Engineer: How does a small helical binder grip a surface where aromatic and aliphatic side chains lie among glutamates, histidines and a lysine? That is the problem posed by this site on a Trichoplax protein, the translation initiation factor 3 N-terminal domain-containing protein.

The target sequence is: MTVLLIDENGVNLGQKEKSHALSIAESKGFKLVEVSPQAKPFPVCRLISGKQLYLDKNKRKERSKIEIMEKEYRIKHNISQHDLRYRINQIDKYLDRNYRIKLVILYKFNYEKAAALIHSMHEALLESNPTRKIHMSKPEAKGENVIYCYFKLLQD

The starting minibinder is: SIRKEIRERKRALLKIGVSLFTDRFYARKLYKATGDEDVKKAIDAYTADLKIVRAKIAAAEKLLQ

Backbone model:
């Protein structure tokens, strides 16, 4: 599998086999992160330290505070499949209208099941219209009983 | 108070746990795509850290009962 590799300084190293890109990352003590998985003609990967990955996430968060229309959905981790499908259909509709979706999962004990629900919803939204690219922010815990993230259409 | 301190510790652990779970999710996708043993090592490290975090959260919950 071929990727476009960007090094830790932002330099384009060109096309690499993914195994070769991972070897380069290991030799430099960095992680290989897929930053544009849907880029054409190949996915784009970057060499990133764990610290830099965290900083880059925070920078995107700051930039996305520019005024946007947003819809919030509060969902319990044990939601029925019927109700979940209904919520996914609503979210799907608002994403196409270029809203940012704030997804809030309420849980009692198992944060991992709640986080897994977020990922399954992201996958379902991608499958409903494969021509769309949907950014999902990194899920974050709030308090003791909430995990949240954001969905937004990526512009080409 | 002691109880407030335990709750703050639990909240910090939950943040760490969610972050580790997410990082492992993406590492698993990368491993499925590449078969890279170094990515597998990262998955195993995340799993070990998650086990520790789960144990610490459970201990905090027991103290708050």

Analyst: It has to cover the nonpolar patches while giving the polar groups partners. Its first helix runs from target Glu144, past Tyr111, to His119 and Glu123, and its second reaches Glu112. Residues numbered above 100 are always the target's, and every edit is in the binder. All structures and binding effects here are computed, not measured.

Engineer: What happens with phenylalanine 25 to tyrosine and isoleucine 57 to leucine?

Analyst: The modelled interface improves. Tyr25 keeps the ring's contact with His119, and its hydroxyl adds a hydrogen bond to Glu123. On the second helix, Leu57 rests against Tyr111, which isoleucine only grazes. Arg11 also gains a salt bridge to Glu144. Either edit could be responsible, and both enter the baseline.

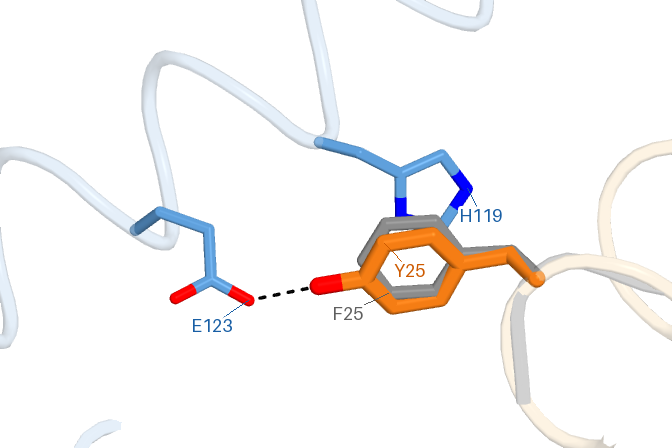
Phenylalanine 25 to tyrosine beside target His119 and Glu123, with the old side chain gray, the new one orange and target residues blue. Only one of the repeated predictions is pictured each time, with dashes for its possible hydrogen bonds; some don't hold up in repeat predictions, and the text doesn't count them.

Engineer: And arginine 11 to methionine with leucine 57 to isoleucine?

Analyst: Computed binding goes down sharply, and no reliable pose emerges. Methionine cannot replace Arg11's salt bridge to Glu144, while isoleucine undoes the edit beside Tyr111. The starting design docks with Ile57, which casts more suspicion on position 11. The baseline stays.

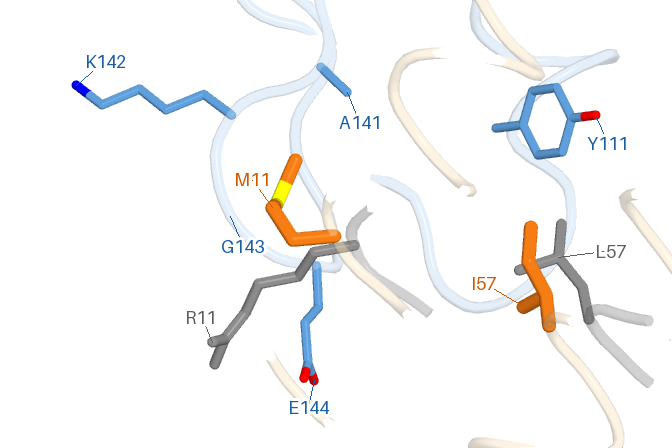
Arginine 11 to methionine and leucine 57 to isoleucine, with target Tyr111, Gly143 and Glu144.

Engineer: What about tyrosine 25 to serine and valine 39 to alanine?

Analyst: This mutant is predicted to be severely damaging, leaving the binder's placement uncertain. Serine has a hydroxyl, but no ring to lay on His119 and probably too little reach for Glu123. Val39 has no lasting target contact, though it could matter to the binder's fold.

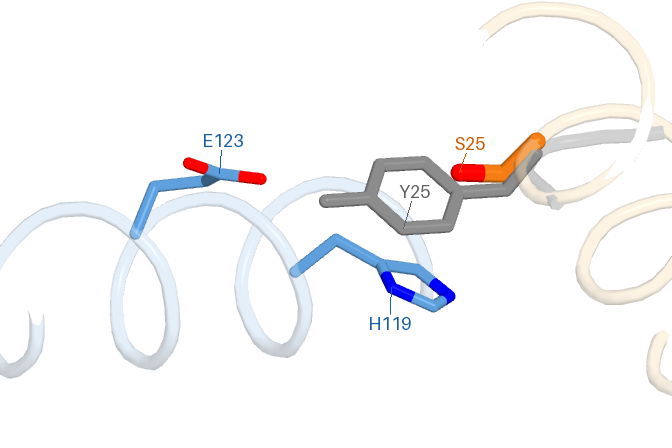
Tyrosine 25 to serine, with target His119 and Glu123.

Engineer: Suppose we take leucine 30 to glutamine and leucine 57 to lysine.

Analyst: The modelled interface deteriorates badly, with no dependable docking. Lysine puts a charge where Leu57 meets the Tyr111 ring, plausibly a poor exchange. Leu30 makes no regular contact, so any effect from it is likely indirect.

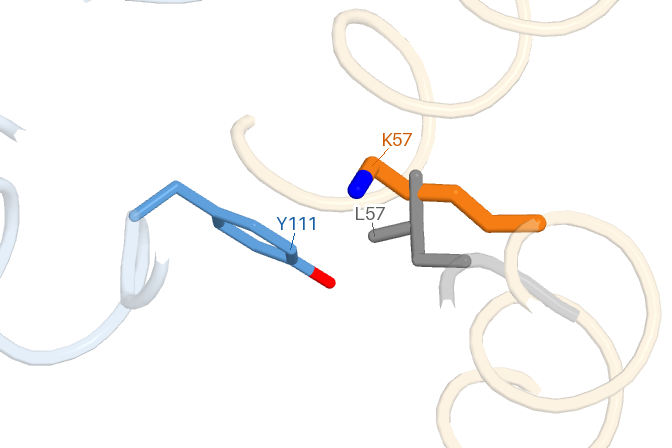
Leucine 57 to lysine, with target Tyr111.

Engineer: How do leucine 14 to threonine and arginine 54 to lysine fare?

Analyst: The pair is computed to be strongly unfavorable, and the pose becomes unreliable. Leu14 lies against Tyr111 and Glu144, a space that the shorter, more polar threonine may fill poorly. Lysine retains Arg54's charge but offers different geometry to its salt-bridge partner, Glu112. The two effects cannot be separated.

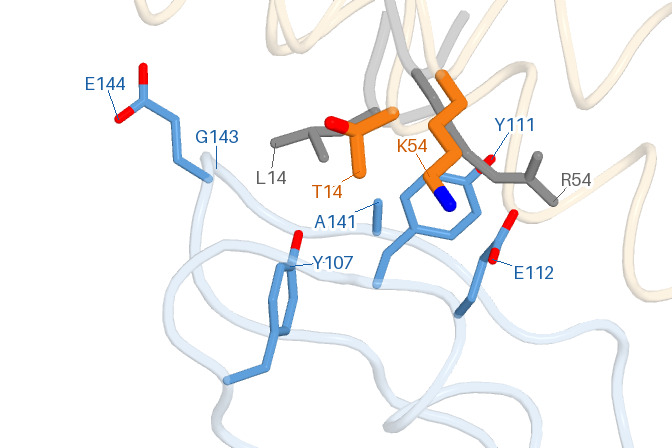
Leucine 14 to threonine and arginine 54 to lysine, with target Tyr111, Glu112 and Glu144.

Engineer: What of lysine 10 to threonine plus tyrosine 26 to leucine?

Analyst: They are predicted to be tolerated, with essentially no change. Lys10's salt bridge to Glu144 disappears, as do Tyr26's faint touch on Met136 and the bridge from Lys29 to Glu123. These contacts seem dispensable here, perhaps because exposed ion pairs compete with water. With no gain, the baseline is unchanged.

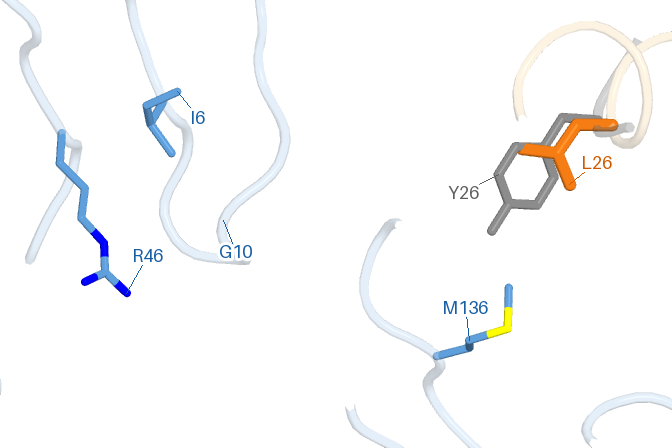
Tyrosine 26 to leucine, with target Ile6, Gly10, Arg46 and Met136.

Engineer: Consider arginine 7 to histidine and aspartate 38 to glutamate.

Analyst: That mutant is predicted to bind more tightly. In place of arginine's salt bridge, His7 hydrogen-bonds to Glu144 and nestles against it. A compact ring may suit this loop better than a long, flexible chain. Position 38 has no stable target contact either way, but a contribution from it remains possible. Both edits carry forward.

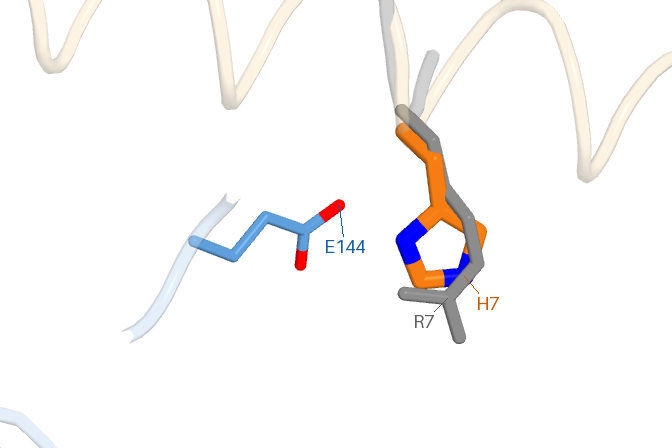
Arginine 7 to histidine, with target Glu144.

Engineer: Where do serine 19 to glutamate and threonine 22 to methionine lead?

Analyst: Computed binding goes down steeply, without a trustworthy pose. Ser19 hydrogen-bonds to Lys138, and Thr22 sits against the same lysine. Although glutamate complements its charge, two longer side chains may crowd this loop.

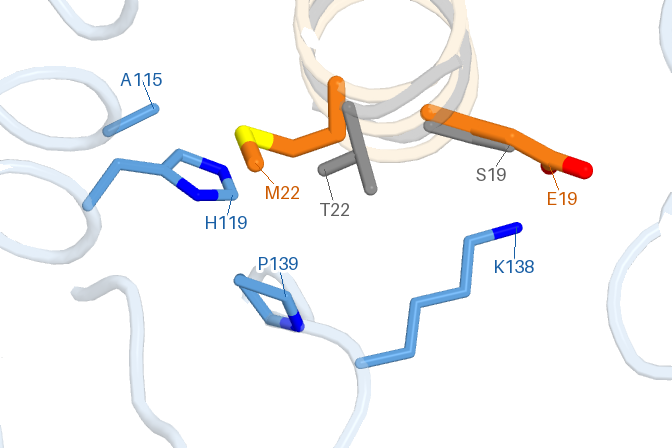
Serine 19 to glutamate and threonine 22 to methionine, with target His119, Lys138 and Pro139.

Engineer: What do glutamate 8 to lysine and phenylalanine 21 to leucine do?

Analyst: They are computed to be favorable, and both join the baseline. Phe21 covers Glu112, Ala115 and Ala116, whereas Leu21 covers Tyr111, Glu112 and Ala115. Thr22 leaves Lys138 for Pro139 and a hydrogen bond to His119. Tyr26 loses touch with His119, and Tyr25 gains a hydrogen bond to His122. The smaller leucine may let the helix seat better, although the charge reversal at position 8, which makes no persistent contact, could also help.

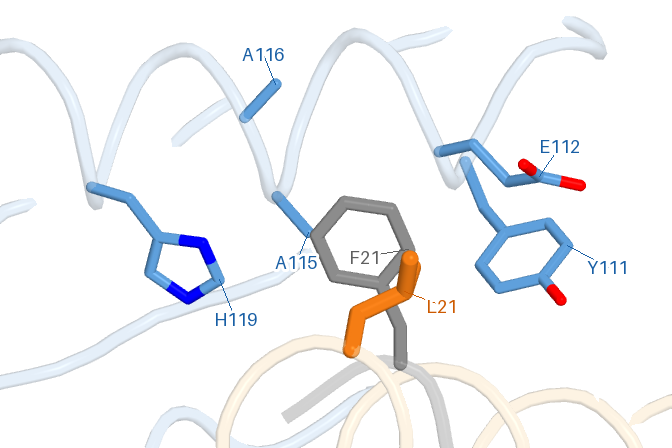
Phenylalanine 21 to leucine, with target Tyr111, Glu112, Ala115 and Ala116.

Engineer: And arginine 11 to phenylalanine with serine 19 to aspartate?

Analyst: This mutant is predicted to bind far more weakly, despite new contacts. Asp19 forms a salt bridge with Lys138, and Phe11 lies along Ala141, Lys142 and Gly143. However, Phe11 lacks arginine's contact with Glu144, His7 no longer nestles there, and Lys10 gives up that glutamate for Phe109. The loosened hold on Glu144 may outweigh the gains.

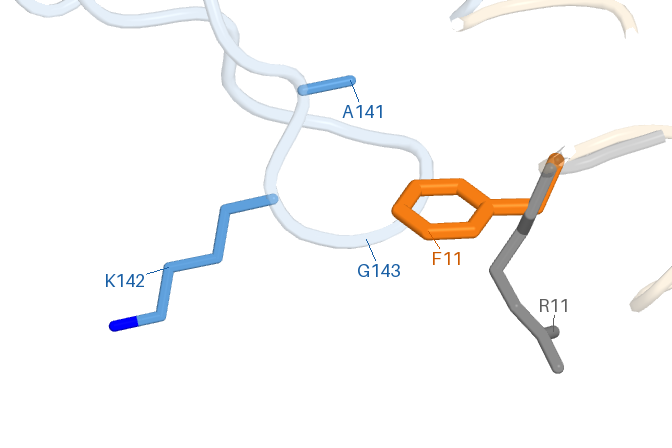
Arginine 11 to phenylalanine, with target Ala141, Lys142 and Gly143.

Engineer: What about histidine 7 to arginine and threonine 22 to serine?

Analyst: The modelled interface deteriorates. Arg7 restores its salt bridge to Glu144 at the expense of histidine's close fit. Ser22 touches Lys138 instead of His119 and Pro139, while Tyr25 loses His122 and Met136. Threonine's methyl may help hold that arrangement, but the reversal at position 7 could equally explain the decline.

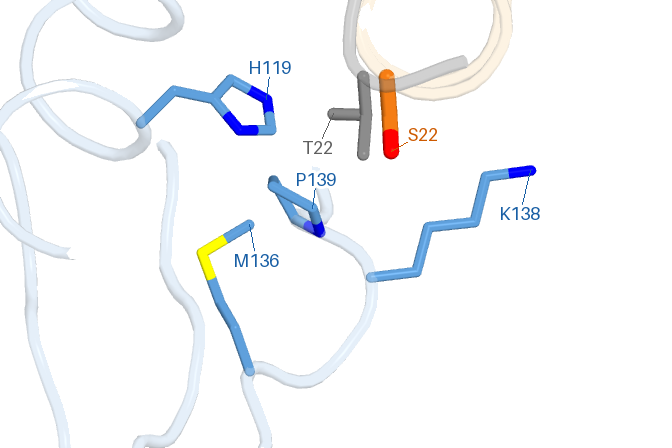
Threonine 22 to serine, with target His119, Met136, Lys138 and Pro139.

Engineer: How about lysine 10 to glutamine and arginine 54 to alanine?

Analyst: These are predicted to be highly damaging, and the binder finds no convincing position. Lys10 can no longer ion-pair with Glu144, nor Arg54 with Glu112. Since an earlier mutant tolerates losing Lys10, Arg54 is the likelier cause.

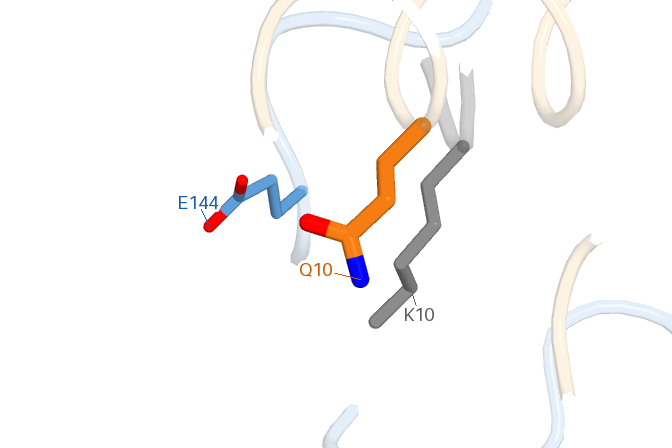
Lysine 10 to glutamine, with target Glu144.

Engineer: Take arginine 11 to leucine together with lysine 15 to tryptophan.

Analyst: Computed binding goes down a long way, with no credible pose. Leucine puts a purely nonpolar group where Arg11 lies along Gly143 and Glu144. Lys15 merely brushes Ala141, and a bulky indole may not fit beside that strand.

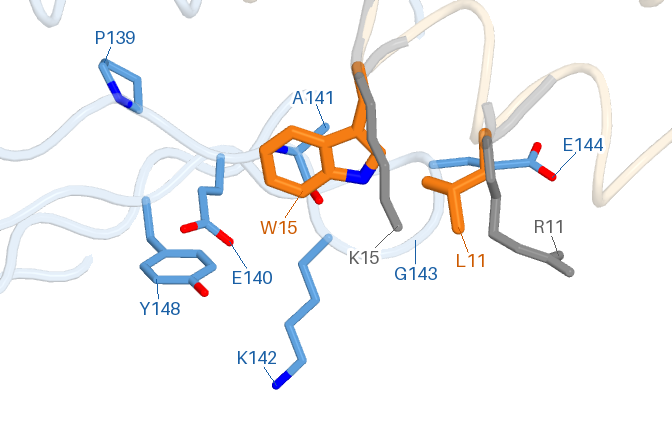
Arginine 11 to leucine and lysine 15 to tryptophan, with target Ala141, Gly143 and Glu144.

Engineer: What follows from leucine 21 to isoleucine and glutamate 61 to tyrosine?

Analyst: The mutant is predicted to bind more weakly. Ile21 touches the same residues as leucine, and Tyr61 reaches Phe109 where glutamate has no steady partner. Val18, however, loses Tyr111. Isoleucine's branching near the backbone might disturb the fit, but the contacts give no firm explanation.

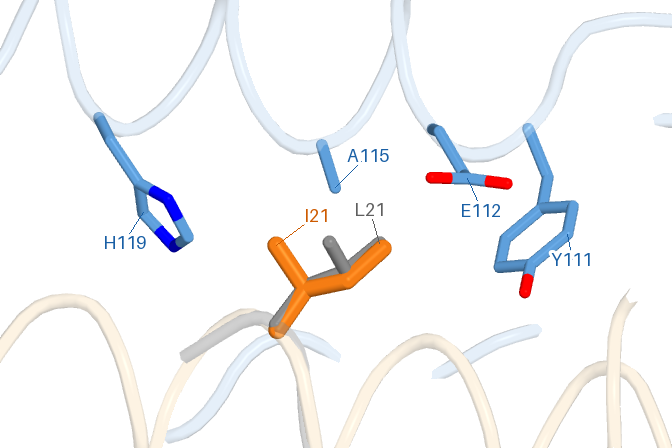
Leucine 21 to isoleucine, with target Tyr111, Glu112, Ala115 and His119.

Engineer: And leucine 21 to tyrosine with tyrosine 25 to alanine?

Analyst: The modelled interface deteriorates greatly, and the binder shifts. Tyr21 extends to Ala116 and His119 but abandons Tyr111. Ala25 still touches His119, yet loses Met136 and the hydrogen bonds to His122, Glu123 and the His119 backbone. Thr22's hydrogen bond goes too. A ring one helical turn away apparently cannot stand in for Tyr25.

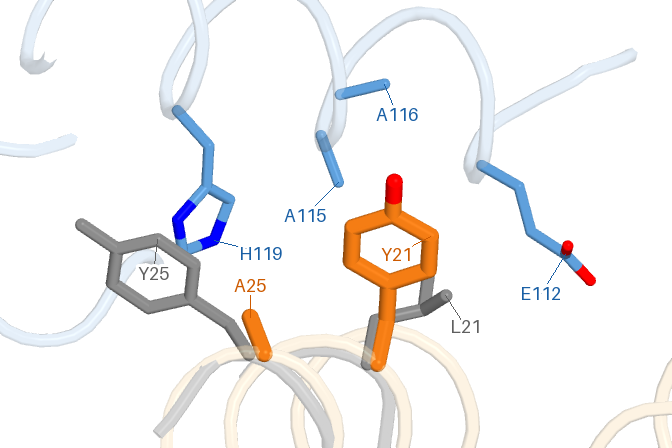
Leucine 21 to tyrosine and tyrosine 25 to alanine, with target Glu112, Ala115, Ala116 and His119.

Engineer: What happens with arginine 11 to serine and glutamate 61 to lysine?

Analyst: Together they are computed to be unfavorable. Ser11 only skims Gly143, whereas arginine lies against both Gly143 and Glu144. Position 61 has no consistent contact before or after, so the lost coverage of the loop is the more visible cause.

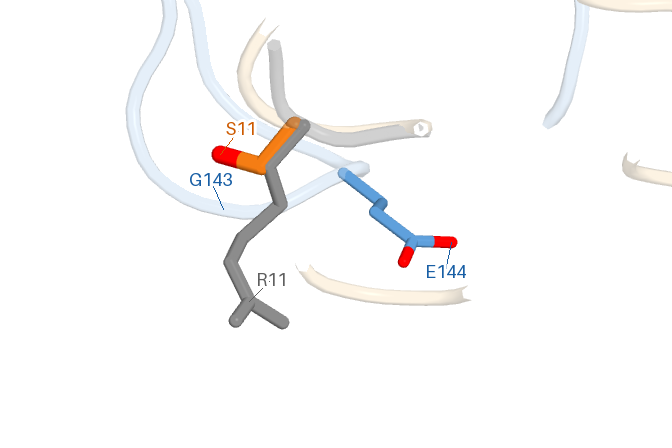
Arginine 11 to serine, with target Gly143 and Glu144.

Engineer: What about tyrosine 25 to arginine and leucine 57 to phenylalanine?

Analyst: The combination is predicted to be very damaging, and no clear pose results. Arginine could pair with Glu123 in principle, but may not reproduce tyrosine's fit among His119, His122 and Met136. Phenylalanine may also be too bulky where Leu57 meets Tyr111.

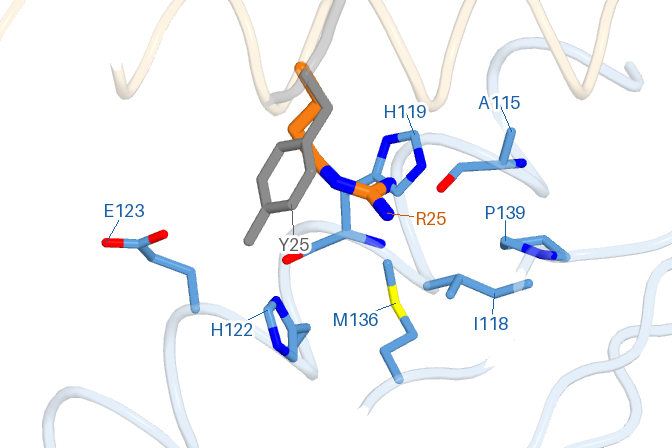
Tyrosine 25 to arginine, with target His119, His122, Glu123 and Met136.

Engineer: Which design comes out best overall?

Analyst: The baseline carrying His7, Lys8, Leu21, Tyr25, Glu38 and Leu57. It is predicted to bind far more tightly than the starting design, with a confidently modelled interface.

Its sequence is: SIRKEIHKRKRALLKIGVSLLTDRYYARKLYKATGDEEVKKAIDAYTADLKIVRAKLAAAEKLLQ

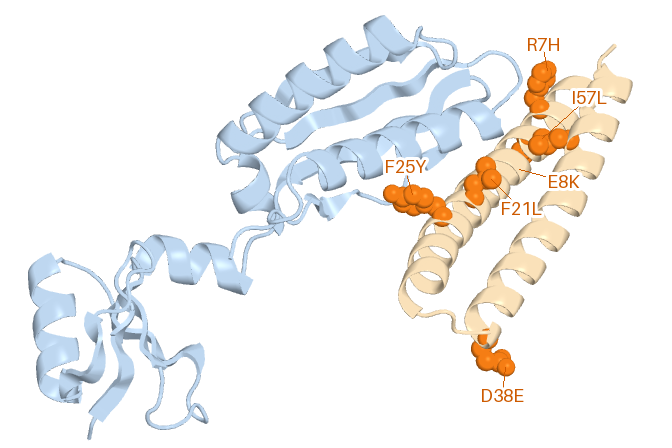
The whole final complex, with the target pale blue, the binder pale orange and side chains that differ from the start as orange spheres.

Engineer: So what does this target want from a binder?

Analyst: Because the edits come in pairs, individual preferences are inferences. The predictions favor a core of moderately sized aliphatic side chains around target Tyr111: binder Leu14, Val18, Leu21 and Leu57. They favor tyrosine at 25, with its ring against His119 and Met136 and its hydroxyl available to His122 and Glu123. Small hydroxyl-bearing residues suit the stretch between, with Ser19 at Lys138 and Thr22 at His119 and Pro139.

At the acidic positions, they favor His7 and Arg11 by Glu144, and Arg54 opposite Glu112. Lys10 and Tyr26 appear more negotiable. The changes to avoid are replacing Arg11, Tyr25 or Arg54, putting polar or bulky groups into the leucine core, and lengthening the side chains beside Lys138. An extra salt bridge or aromatic contact does not by itself raise predicted binding, especially when the existing fit is disturbed.